Student: The target is a bacterial pyrimidine/purine nucleoside phosphorylase, with this sequence: MIAVNEYFGGSVMSLGYTTAAGKSSVGVINEGEFEFGTSQHETMTLVEGQLEVLLPEAEAWQTYGPGEAFEVPAGASFQVKATAPVAYLCQYR

The starting design is a 67-residue minibinder: SLEEDRRAMRARLQELRELVNAEALDYDEFDEAVREIQSRFGETFQKEVNRALRPIRKRFVELAAAQ

Co-folded model of the target and the binder:
Amino acid sequence: MIAVNEYFGGSVMSLGYTTAAGKSSVGVINEGEFEFGTSQHETMTLVEGQLEVLLPEAEAWQTYGPGEAFEVPAGASFQVKATAPVAYLCQYR
Amino acid sequence: SLEEDRRAMRARLQELRELVNAEALDYDEFDEAVREIQSRFGETFQKEVNRALRPIRKRFVELAAAQ
């Protein structure tokens, strides 16, 4: 079953689905600044656009573009900044 | 009003805290509750919501990992 997930009043939207390897989602982060939390370990891969990310316990923001990925452990939070819409794949493994 | 909204936000956060402590939520239910709170209150009360959610999320993961 494909789920529609709404975050931050529609500023971030995703479609969630399950594969043989586990749960995944694909989504769009609109222009803005947001904090996400994780209930499970996540690998996030950028598909389109540029995203500034402040990972758990990181001292500096890092910029990720298409084809680049980062991981966040379960039970953590990370911050993002987008100056234009960004598309991503998130894998919960 | 803004004050009424803040009270509703804090009440919903406390309700989530209680549900987590009671181990009443699976992963999907917890994630949906967090999304609801962030969608309803996150634009107006972003800092307070995020500050409150961090320990709640850690507690949820702790309890889910206990075996």

Where on the target does it sit?

Tutor: On a patch of strands and loops that includes target N5 to G9, K23, E33 to E35, G37 to Q40 and A74 to S77. The binder meets it with its second helix. All the structures and binding effects here come from computation, not from measurement.

Student: The first step is N50Y. Binder N50 rests against target E35. Is the mutation predicted to leave binding intact?

Tutor: No, it severely impairs it. The variant has no reliable modelled position on the target. The tyrosine ring is probably too bulky for the space beside E35.

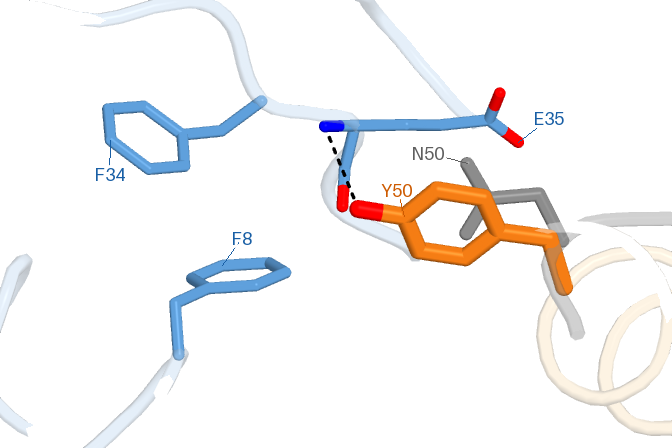
N50Y near target F8, F34 and E35, with the old side chain gray, the new one orange and target residues blue. Here and below, any dashes link polar atoms that lie close in one sampled model; the text follows the consensus of the predictions, so the two can differ.

Student: Binder R57 lies across target G37, T38 and G75. Do the predictions say R57N favours binding or disfavours it?

Tutor: Favours it, so this becomes the parent sequence, the best so far and the base for further mutations. N57 hydrogen-bonds to the backbone of target T38 and A76, while binder Q38 and S39 gain hydrogen bonds to target F8 and E6, respectively. A short amide seems to suit this exposed backbone better than a long arginine.

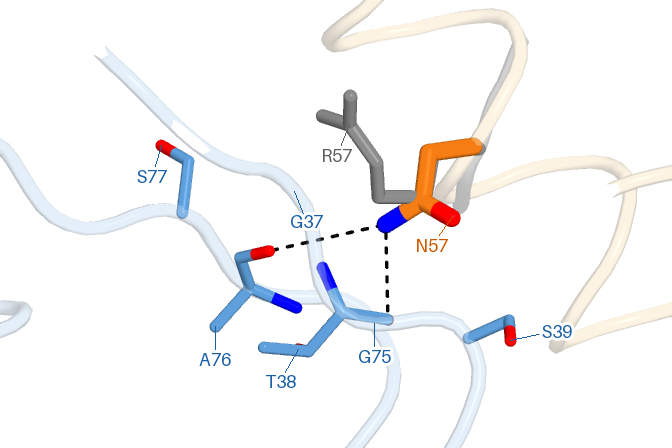
R57N with target G37, T38, G75 and A76.

Student: Binder R54 forms a salt bridge with target E35. Summarise the predicted consequence of R54M.

Tutor: Greatly reduced binding, with no trustworthy model of the complex. Methionine is long but uncharged, so it presumably leaves the E35 carboxylate without a partner.

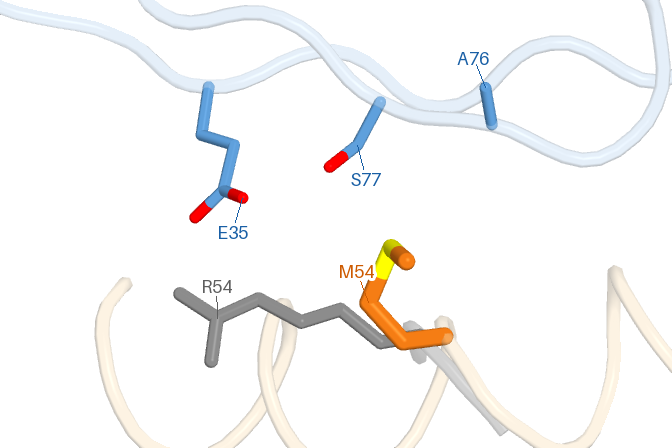
R54M beside target E35, A76 and S77.

Student: Binder V61 nestles against target S39, A74 and G75. Explain what V61I is expected to do to binding.

Tutor: It impairs binding badly, and the binder can no longer be placed with confidence. Isoleucine adds only one carbon, which suggests that this spot has little room to spare.

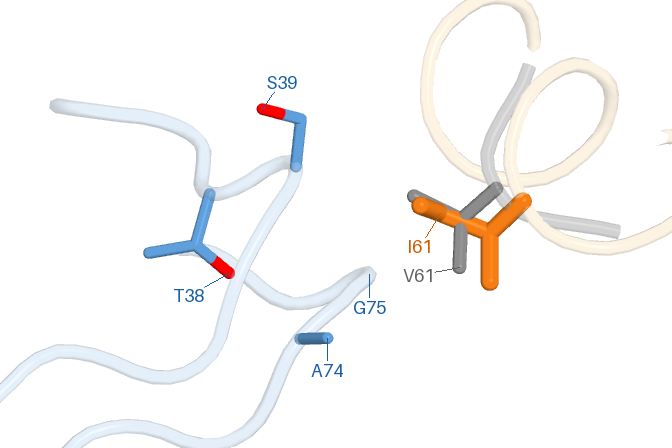
V61I with target T38, S39, A74 and G75.

Student: Binder Q38 touches target F8 and shares a backbone hydrogen bond with it. For deciding what to keep, should Q38L bind worse than the parent sequence?

Tutor: No, it should bind better, and it joins R57N in the parent sequence. L38 keeps the backbone bond and lies against both target Y7 and F8, whose aromatic rings likely welcome a nonpolar neighbour. Binder Q46 also gains a hydrogen bond to the target E35 backbone, although binder R35 loses its bond to target N5, and binder S39 its bond to target E6.

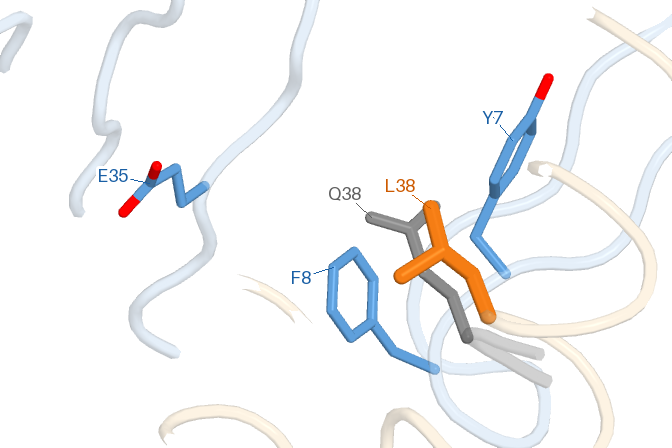
Q38L with target Y7, F8 and E35.

Student: Binder Q46 touches target F8 and hydrogen-bonds to the backbone of target E33 and E35. Does Q46F leave predicted binding intact?

Tutor: No, it impairs it drastically, and no dependable bound arrangement emerges. Phenylalanine might seem a good partner for F8, but its ring cannot replace those hydrogen bonds and may crowd the strand.

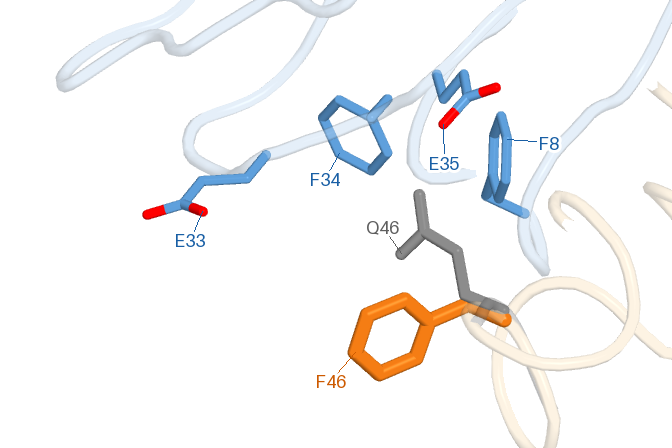
Q46F laid onto the parent's pose, with target F8, E33, F34 and E35.

Student: Back to binder R54 and its salt bridge with target E35. Does R54K favour or disfavour binding in the model?

Tutor: Disfavours it. Lysine still makes the salt bridge, but binder N57 loses its hydrogen bond to the target A76 backbone. Charge alone seems insufficient; arginine's reach and broad guanidinium group may hold this stretch of helix in a better position.

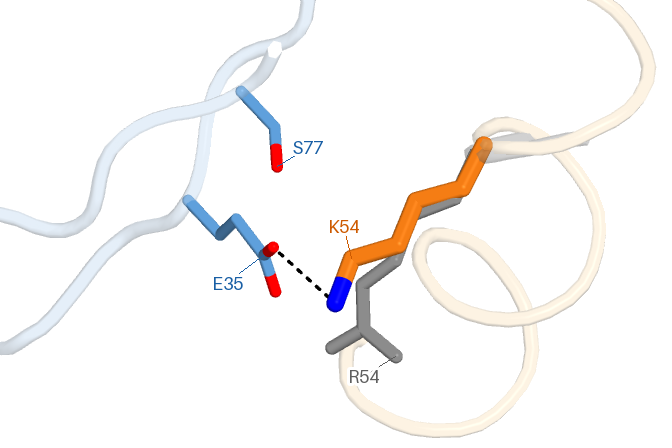
R54K beside target E35 and S77.

Student: Binder R35 leans on target N5 and Y7. What is the computed consequence of R35L, in brief?

Tutor: Essentially unaltered binding, so the parent sequence keeps R35. Leucine touches the same two residues, which suggests that a positive charge is not required here.

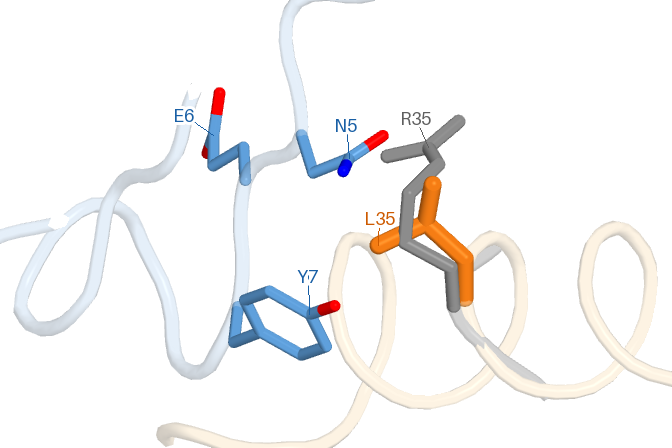
R35L with target N5, E6 and Y7.

Student: Explain the predicted effect of R54Q, which puts an amide where the binder's arginine pairs with target E35.

Tutor: It impairs binding. Q54 makes a hydrogen bond to E35 in place of the salt bridge, and binder N57 again loses its bond to target A76. Lysine and glutamine both do less harm than methionine, so a polar partner for E35 appears to matter, with arginine the best of those tried.

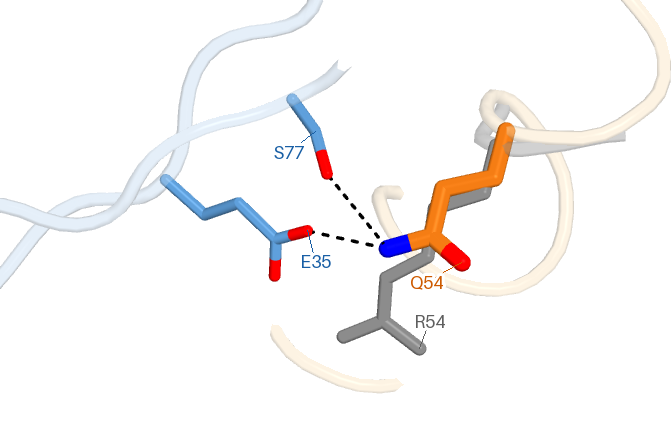
R54Q beside target E35 and S77.

Student: V61G removes the binder side chain that sits on target S39, A74 and G75. Should it bind worse than the parent sequence?

Tutor: Yes, it is predicted to be much worse. G61 only grazes target G75, and binder Q46 loses its bond to the target E35 backbone. Binder R54 and N57 gain some contact with target E35 and G37, respectively, but not enough to compensate. Glycine probably leaves a gap and may also loosen the helix.

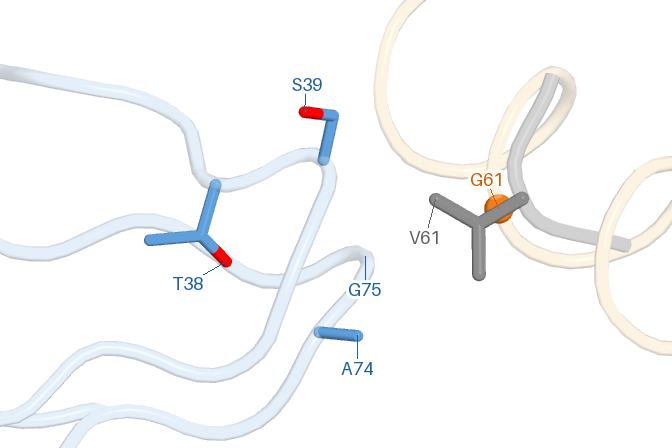
V61G with target T38, S39, A74 and G75.

Student: R35K swaps one positive residue for another where the binder meets target N5 and Y7. Is binding expected to stay intact?

Tutor: No, it is impaired. Yet K35 keeps both contacts and adds a hydrogen bond to N5. The contacts do not explain why lysine fares worse when leucine is tolerated.

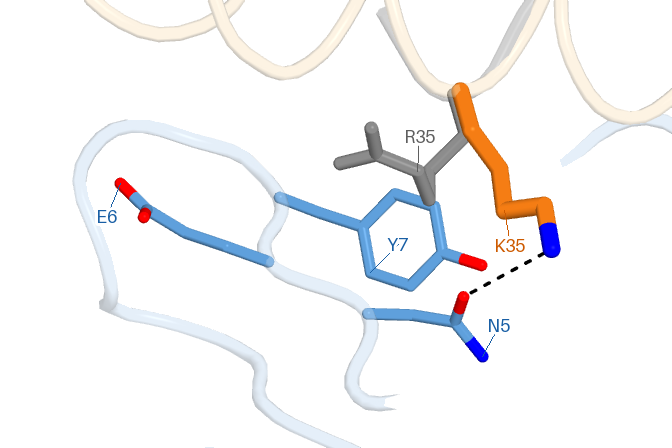
R35K with target N5, E6 and Y7.

Student: Binder N50 still rests on target E35. Is N50D predicted to favour binding or disfavour it?

Tutor: Strongly disfavours it, leaving no credible placement for the binder. Aspartate is about the size of asparagine, so the likely trouble is its negative charge next to E35. Together with N50Y, this points to a need for something both compact and not acidic.

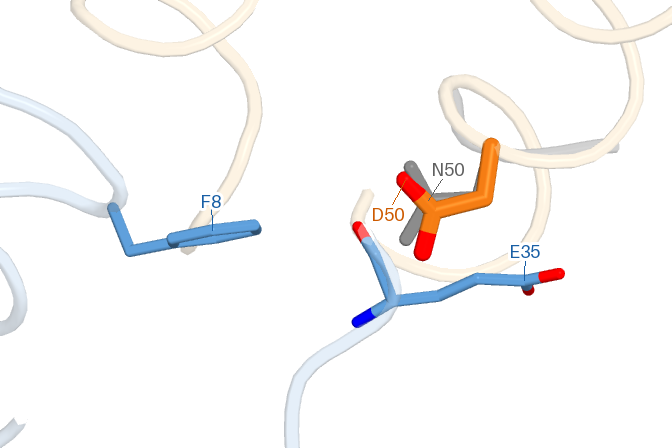
N50D near target F8 and E35.

Student: Binder E29 has no consistent contact with the target. Summarise the modelled effect of E29Q.

Tutor: Binding is about the same, and the mutation is not carried forward. Q29 also stays clear of the target, which is presumably why losing the charge matters so little.

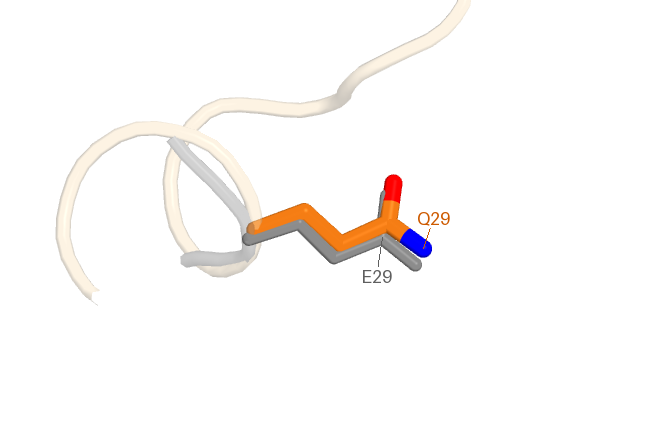
E29Q, with no target residue close enough to be drawn.

Student: Explain what V61A should do, given how binder V61 covers target S39, A74 and G75.

Tutor: It impairs predicted binding, though less than glycine does. A61 just brushes target A74 and G75. Binder E43 loses contact with target F8, and binder Q46 its bond to the target E35 backbone, while binder R35 gains a bond to target N5 and binder N57 touches target G37. With both smaller and larger residues doing worse, valine seems to match the space closely.

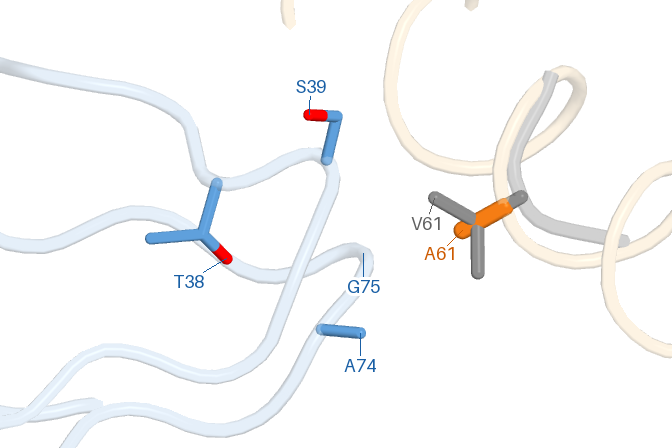
V61A with target T38, S39, A74 and G75.

Student: Binder Y27 lies against target S39 and Q40. In choosing what to keep, should we expect Y27L to bind worse than the parent sequence?

Tutor: No, it should bind better, so the parent sequence now carries Y27L/Q38L/R57N. L27 touches only target Q40, and binder F60 loses its contact with target S39. Fewer contacts do not explain a gain; perhaps leucine fits this loop more easily or steadies the helix.

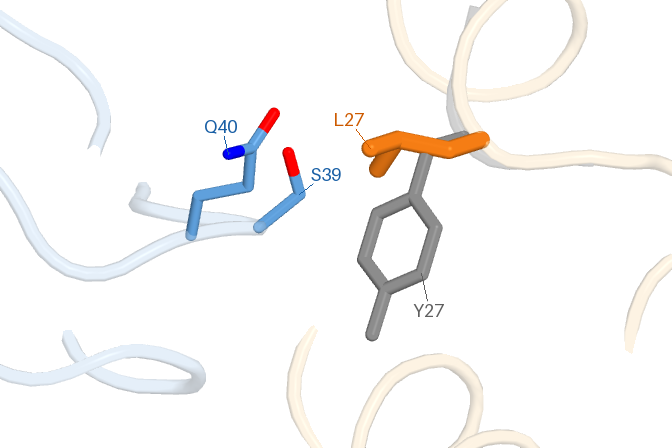
Y27L beside target S39 and Q40.

Student: The binder's own S39 now only skims target E6, Y7, F8 and G9. Does S39Y leave binding intact in the prediction?

Tutor: No, it impairs it. Y39 does settle against target E6, but binder R35 loses a hydrogen bond to the E6 backbone. The large ring may gain its contact by disturbing the neighbouring fit.

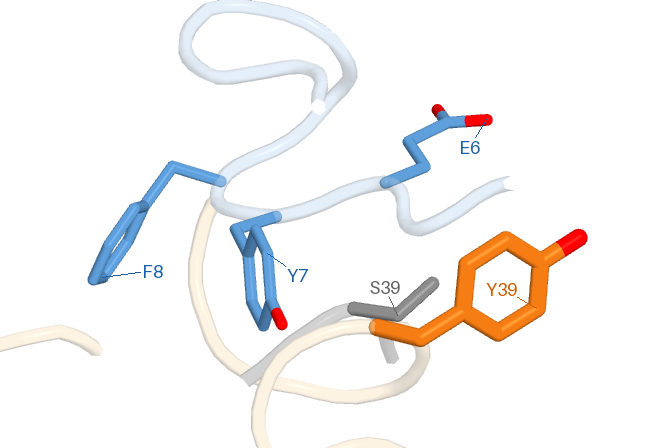
Binder S39Y with target E6, Y7 and F8.

Student: Binder K58 makes only faint contact with target G75. Does K58N favour or disfavour computed binding?

Tutor: Disfavours it, by a wide margin. N58 has the same faint contact, and binder R35, far along the helix, loses its bond to the target E6 backbone. That hardly accounts for so large a drop. Asparagine's weaker preference for helices or the lost charge might contribute.

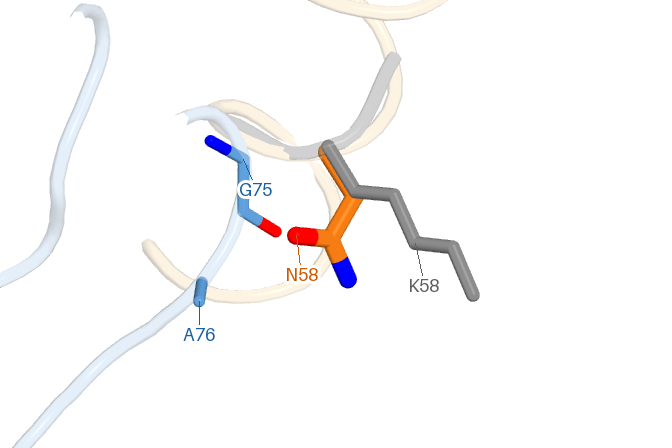
K58N near target G75 and A76.

Student: In the parent sequence, binder N57 hydrogen-bonds to the backbone of target T38. Summarise the predicted consequence of N57D.

Tutor: Sharply reduced binding, with no convincing bound structure. Aspartate has asparagine's shape but cannot donate a side-chain hydrogen bond, and its negative charge probably sits poorly beside backbone carbonyls.

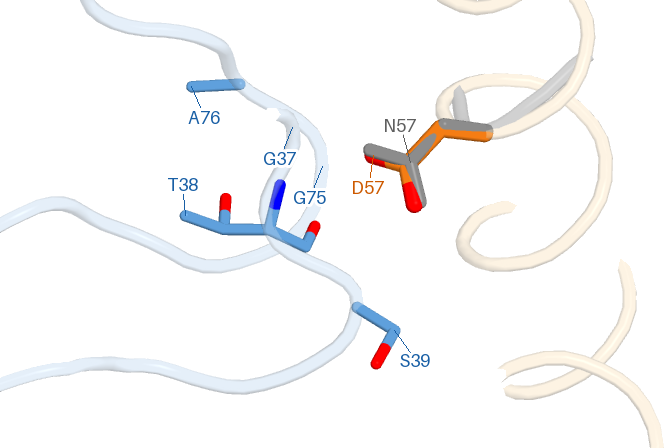
N57D laid onto the parent's pose, with target G37, T38, G75 and A76.

Student: Which design comes out best overall?

Tutor: Y27L/Q38L/R57N. It is predicted to bind far better than the starting design, and its interface is modelled with confidence. Its sequence is: SLEEDRRAMRARLQELRELVNAEALDLDEFDEAVREILSRFGETFQKEVNRALRPINKRFVELAAAQ

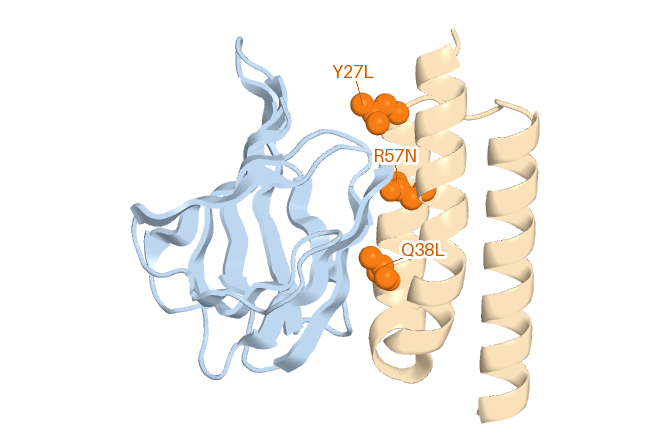
The whole final complex, with the target pale blue, the binder pale orange and the side chains at Y27L, Q38L and R57N as orange spheres.

Student: So what does this target want from a binder?

Tutor: Around target E35, the predictions favour three polar binder residues: Q46 to bond with the strand's backbone, a compact, neutral N50, and R54 for the salt bridge. Near target T38 and G75, they favour an amide at binder position 57 and a side chain of valine's size at 61. Leucine is preferred at binder 38, against target Y7 and F8, and at binder 27, beside target Q40.

Binder D28 and D31 form salt bridges with target K23, binder F30 and D31 meet target S39, and binder E43 lies on target F8 and G9. These five contacts look useful, but no step tests them directly. Binder position 35 accepts arginine or leucine, and 29 tolerates losing its charge.

On the binder, the predictions argue against aromatic rings at 39, 46 and 50, aspartate at 50 or 57, lysine at 35, replacing R54, and making V61 either larger or smaller. They also favour keeping K58, even though it scarcely meets the target.